Substitutions in a nanobody against a STAS/SEC14 domain-containing protein

The target was a STAS/SEC14 domain-containing protein from Alphaproteobacteria: MPIHFTIDHKARYVEAKFDGHLVLKDIEDFCDAVVGQNGLSYRKLIDGRTAYGTYNDADVMALGARLSAYETYGPRGALALVPAPEFSLELVDRLMNLGKGGRPAKGFLSIDAARKWLAEQPEA

The starting nanobody, numbered sequentially along its chain, was: QVQLQESGGGLVQPGGSLRLSCAASGTIFRMSSMGWYRQAPGKERELVASIGKRGLILYAESVEGRFTISRDNVKNTLYLQMNSLKPEDTAMYYCRDYETKSWGQGTQVTVSS

All structures and outcomes described here are computational predictions, and none was measured in an assay.

The first variant changed the binder's L to E at position 58 and underperformed badly in silico. This CDR2 leucine had rested against target P83, L89, G107 and L109, and with glutamate no reliable complex could be modelled. Burying a carboxylate on such a nonpolar patch was probably too costly. The starting design remained the running best.

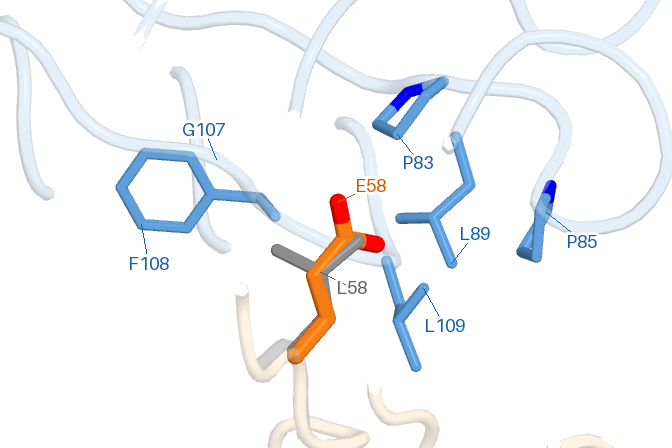
L to E at position 58, laid onto the earlier pose near target P83, L89 and L109, with the old side chain gray, the new one orange and target residues blue. In every panel, a dashed line is a polar contact in that particular model; the discussion ignores those that don't recur across predictions.

Next came three CDR2 substitutions: I to Q at position 51, K to A at 53 and I to T at 57. Together they were a predicted gain and became the running best. Their own contacts did not explain it: position 51 still grazed target L89, 57 stayed off the target, and 53 kept a backbone hydrogen bond to target D93, which needed no lysine side chain. Nearby, binder R54 added a salt bridge to D93 and binder L58 reached target F108, perhaps because the loop had settled differently.

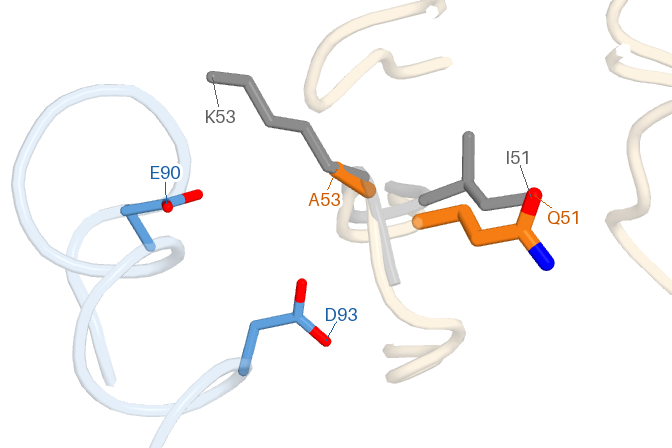
K to A at position 53 and I to Q at 51, with target E90 and D93.

Combining G to L at position 52, R to S at 54 and L to F at 56 was predicted to be very harmful, and no credible pose emerged. Binder G52 had lain close to target L89 and D93, where a side chain might not fit. Serine could not reproduce R54's salt bridges to target E90 and D93, and L56's contact with target L89, V92 and D93 was altered at the same time. The blame could not be divided.

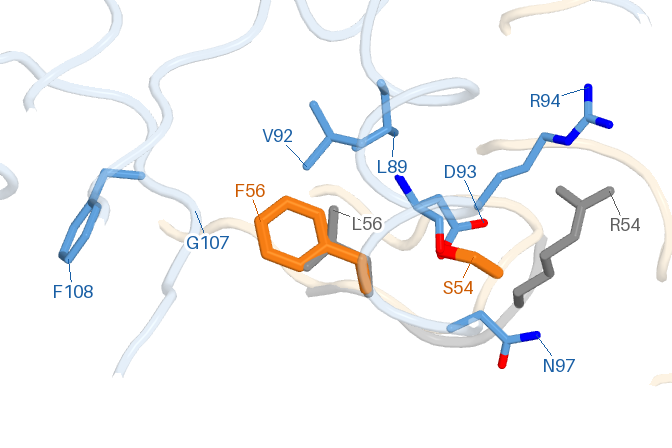
L to F at position 56 and R to S at 54, laid onto the earlier pose near target L89, V92, D93 and R94.

A variant with S to F at position 50, L to G at 58 and Y to E at 98 gave a large predicted loss, with no dependable placement on the target. It put bulk where a serine had only brushed target P85 and L89, and removed the leucine from its nonpolar patch. It also replaced the CDR3 tyrosine lying on target P85, E86 and L89 with an acid that E86 might repel. Any of these could have sufficed.

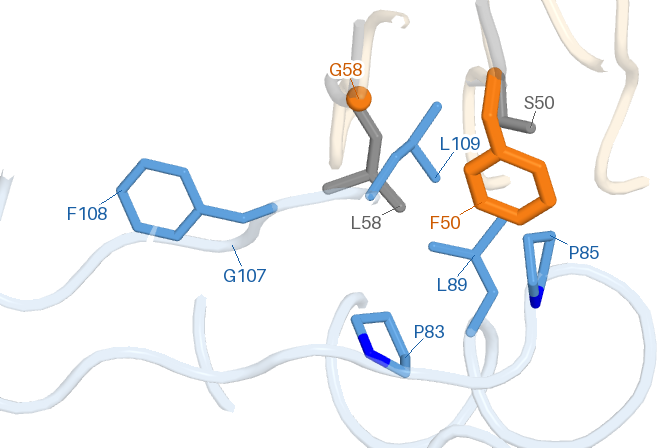
L to G at position 58 and S to F at 50, laid onto the earlier pose near target P85, L89 and L109.

With S to N at position 32, R to L at 54 and E to K at 99, the design outperformed the running best in silico and replaced it. Of the three, only position 54 touched the target steadily. Leucine gave up the salt bridges to target E90 and D93 but kept the backbone hydrogen bond to D93 and the packing against D93, R94 and N97. It also removed a positive charge from beside target R94, a plausible though unisolated benefit. Binder S33 now met target L89.

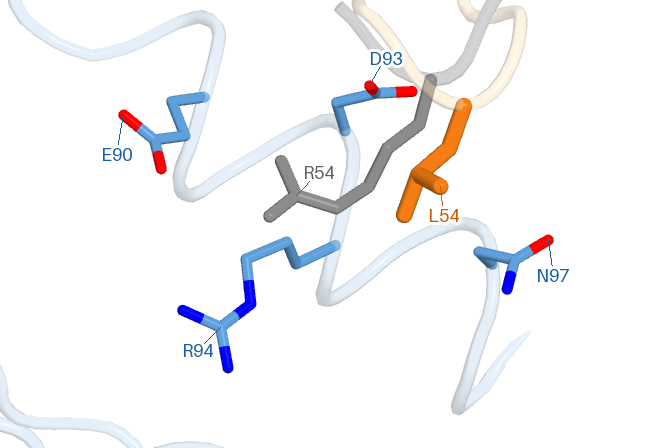
R to L at position 54, with target E90, D93, R94 and N97.

Changing S to E at position 33, G to Y at 52 and L back to R at 54 was predicted to be strongly harmful. No trustworthy complex formed in the model. Arginine at 54 had been compatible with earlier poses, so the likelier culprits were an acid against target L89 and a large ring in place of the closely fitted glycine.

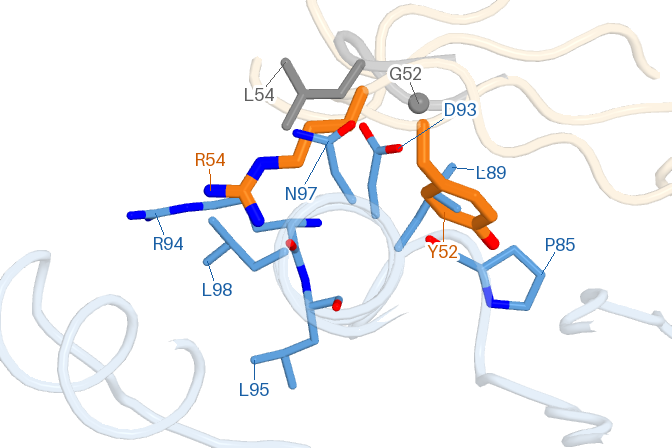
L to R at position 54 and G to Y at 52, laid onto the earlier pose near target L89, D93 and R94.

The next variant carried S to T at position 33, L to F at 56 and Y to G at 59, and it underperformed by a wide margin in silico. Binder T33 still met target L89, while F56 left L89 and reached target M96 and G107. Binder Y59 had only skimmed target L109, but may have supported the loop. Farther away, binder Y37 and R96 lost contacts with target E86, and L47 came off target P85, suggesting a shift of the whole binder.

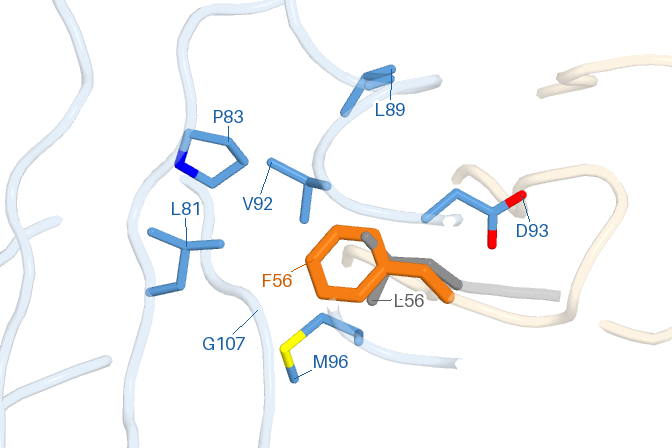
L to F at position 56, with target L89, V92, D93, M96 and G107.

Q to I at position 51, L to N at 54 and Y to L at 98 together produced a large predicted loss and no convincing pose. Isoleucine merely restored the starting residue. Suspicion fell more on the polar asparagine against the target's D93 helix, or on the missing ring over target P85, E86 and L89.

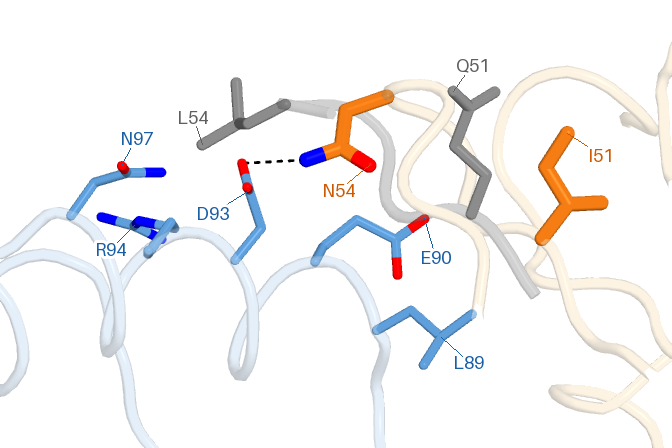
L to N at position 54 and Q to I at 51, with target L89, D93, R94 and N97.

On its own, L to F at position 56 was predicted to be helpful, and it became the running best. Phenylalanine kept the leucine's contacts with target L89, V92 and D93, as well as the backbone hydrogen bond, and extended to target M96 and G107. The ring appeared to fill more of the space between helix and strand. The two earlier losses involving F56 therefore probably arose from its accompanying substitutions, or from the combinations.

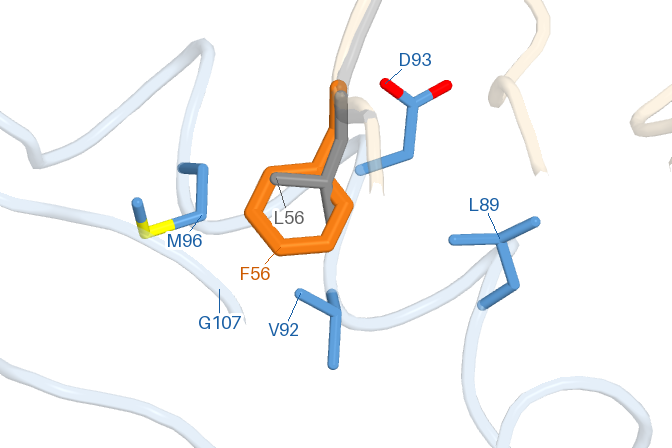
L to F at position 56, with target L89, V92, D93, M96 and G107.

Replacing I with D at position 28 was predicted to be harmless but brought no gain, so it was not kept. Neither residue at this CDR1 position made lasting contact with the target.

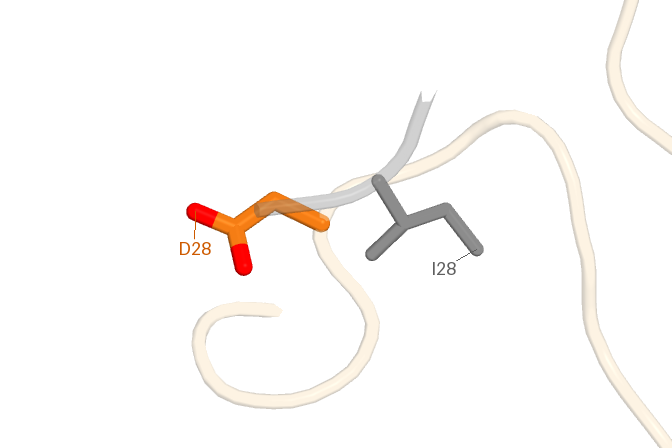
I to D at position 28, with no target residue close enough to be drawn.

A variant with A to H at position 53, L to F at 58 and Y to L at 98 underperformed heavily in silico. Binder H53 retained the backbone bond to target D93, but F58 traded target P85 for F87, and L98 only grazed target L89 and E90. CDR2 gained contacts with target K106 and G107, while binder L47 left target P85 and L109 and R96 lost its salt bridge to target E86. The binder seemed to have tipped toward the strand, giving up its hold around P85.

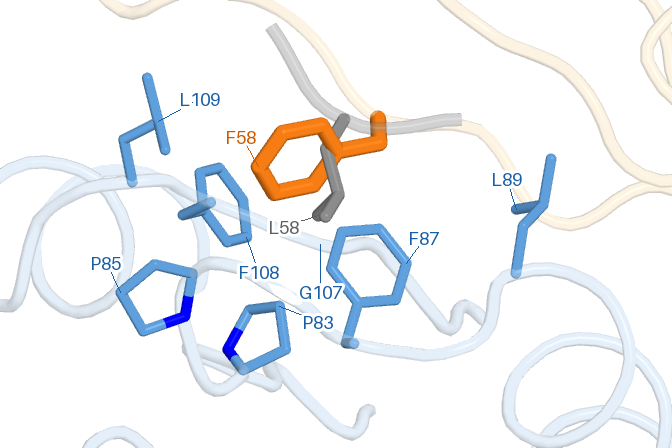
L to F at position 58, with target P83, P85, F87, F108 and L109.

Y to K at position 98, made alone, was a large predicted loss. Lysine might have paired with target E86, but of the tyrosine's three partners it kept only L89. Binder L47 and L58 both lost target P85, and the R96 salt bridge to E86 broke. A new hydrogen bond from binder E61 to target S110 did not compensate. The tyrosine ring apparently steadied this whole side of the interface.

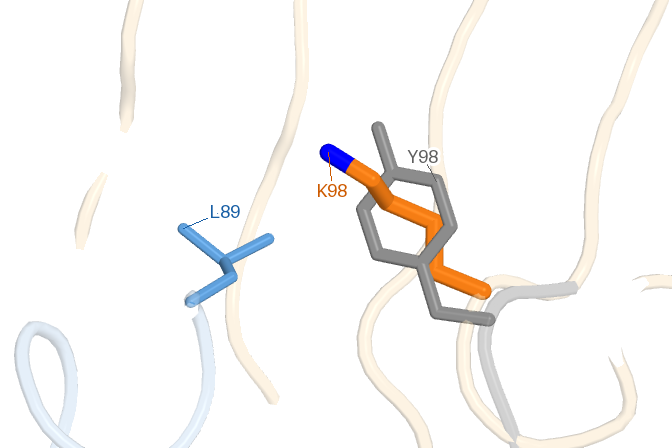
Y to K at position 98 near target L89, with the old binder laid onto the new pose.

The combination of S to A at position 33, L to Q at 54 and Y to R at 98 was predicted to be very harmful. Binder A33 kept target L89, Q54 lost its packing on target R94, and R98 touched only L89. Again binder L47 and L58 left target P85 as CDR2 gained strand contacts. The resemblance to the lysine variant pointed to position 98, without proving it.

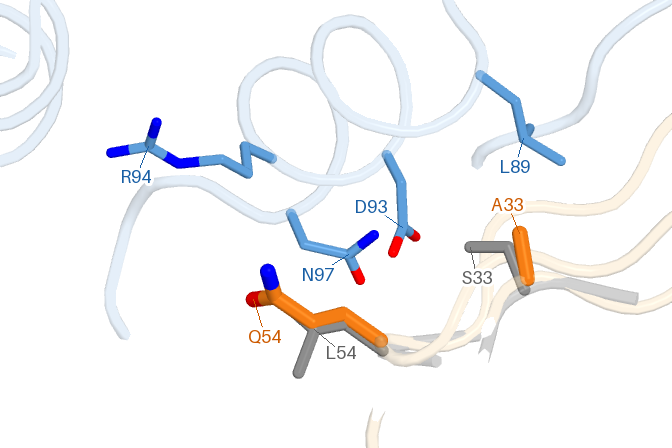
L to Q at position 54 and S to A at 33 near target L89, D93, R94 and N97, with the old binder laid onto the new pose.

L to I at position 54 performed about as well as the running best in silico and was not carried forward. Isoleucine made the same backbone bond to target D93 and packed on the same D93, R94 and N97, so the site seemed indifferent to where the side chain branched.

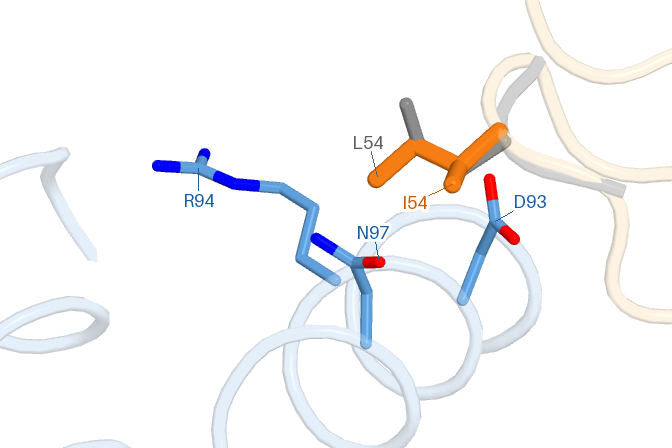
L to I at position 54, with target D93, R94 and N97.

Substituting S to R at position 33, F to L at 56 and R to I at 96 led to a large predicted loss, with no well-defined complex. Leucine at 56 had supported a pose before, so that reversal was unlikely to be the whole cause. Arginine may have crowded target L89, and isoleucine could not form binder R96's salt bridge to target E86.

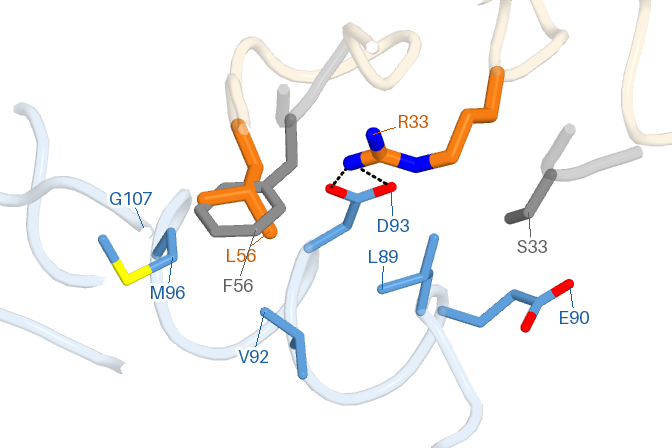
F to L at position 56 and S to R at 33, with target L89, V92, D93 and M96.

As a single substitution, L to F at position 58 underperformed sharply in silico. The ring kept target P83, P85, G107 and L109 but exchanged F108 for L89, and binder F56 lost its own contact with L89. The two rings may have competed for space. Given the glutamate and glycine variants, this patch seemed to select for leucine's size and shape as well as its hydrophobicity.

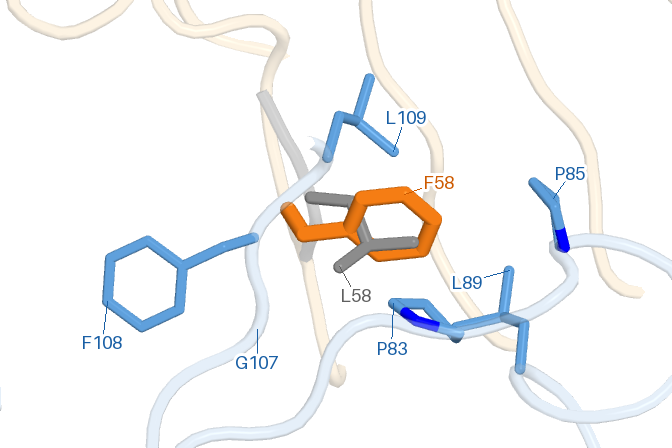
L to F at position 58, with target P83, P85, L89, G107, F108 and L109.

The best design overall was the one obtained by L to F at position 56 alone, which also inherited N32, Q51, A53, L54, T57 and K99. It far outperformed the start in silico, although its interface was predicted with only moderate confidence.

Its sequence was: QVQLQESGGGLVQPGGSLRLSCAASGTIFRMNSMGWYRQAPGKERELVASQGALGFTLYAESVEGRFTISRDNVKNTLYLQMNSLKPEDTAMYYCRDYKTKSWGQGTQVTVSS

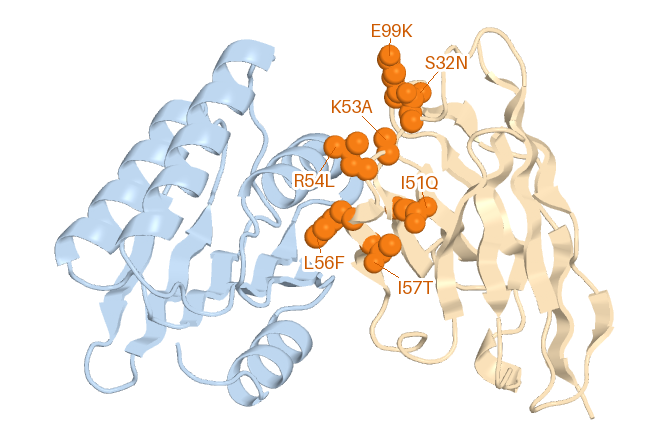
The whole final complex, with the target pale blue, the binder pale orange and the side chains that differ from the start as orange spheres.

The predictions favored a binder whose CDR2 backbone, from positions 53 to 56, hydrogen-bonded to target D93, with closely fitted nonpolar side chains around it. That meant leucine or isoleucine at 54 beside target R94 and N97, phenylalanine at 56 across target L89, V92 and M96, and leucine at 58 against target P83, P85 and G107 to L109. They also favored tyrosine at 98 over target P85, E86 and L89. The best design further retained binder L47 on target P85 and L109, and salt bridges from binder R96 to target E86 and from binder E64 to target K106.

The clearest things to avoid were an acid or a ring at 58 and lysine in place of Y98, though every variant lacking that tyrosine fared poorly. Bulk at 50 or 52, charge at 33 and neutral polar residues at 54 were also suspect, but were tried only in combinations. In the models, extra contacts along the target's strand never made up for losing the hold around P85 and E86.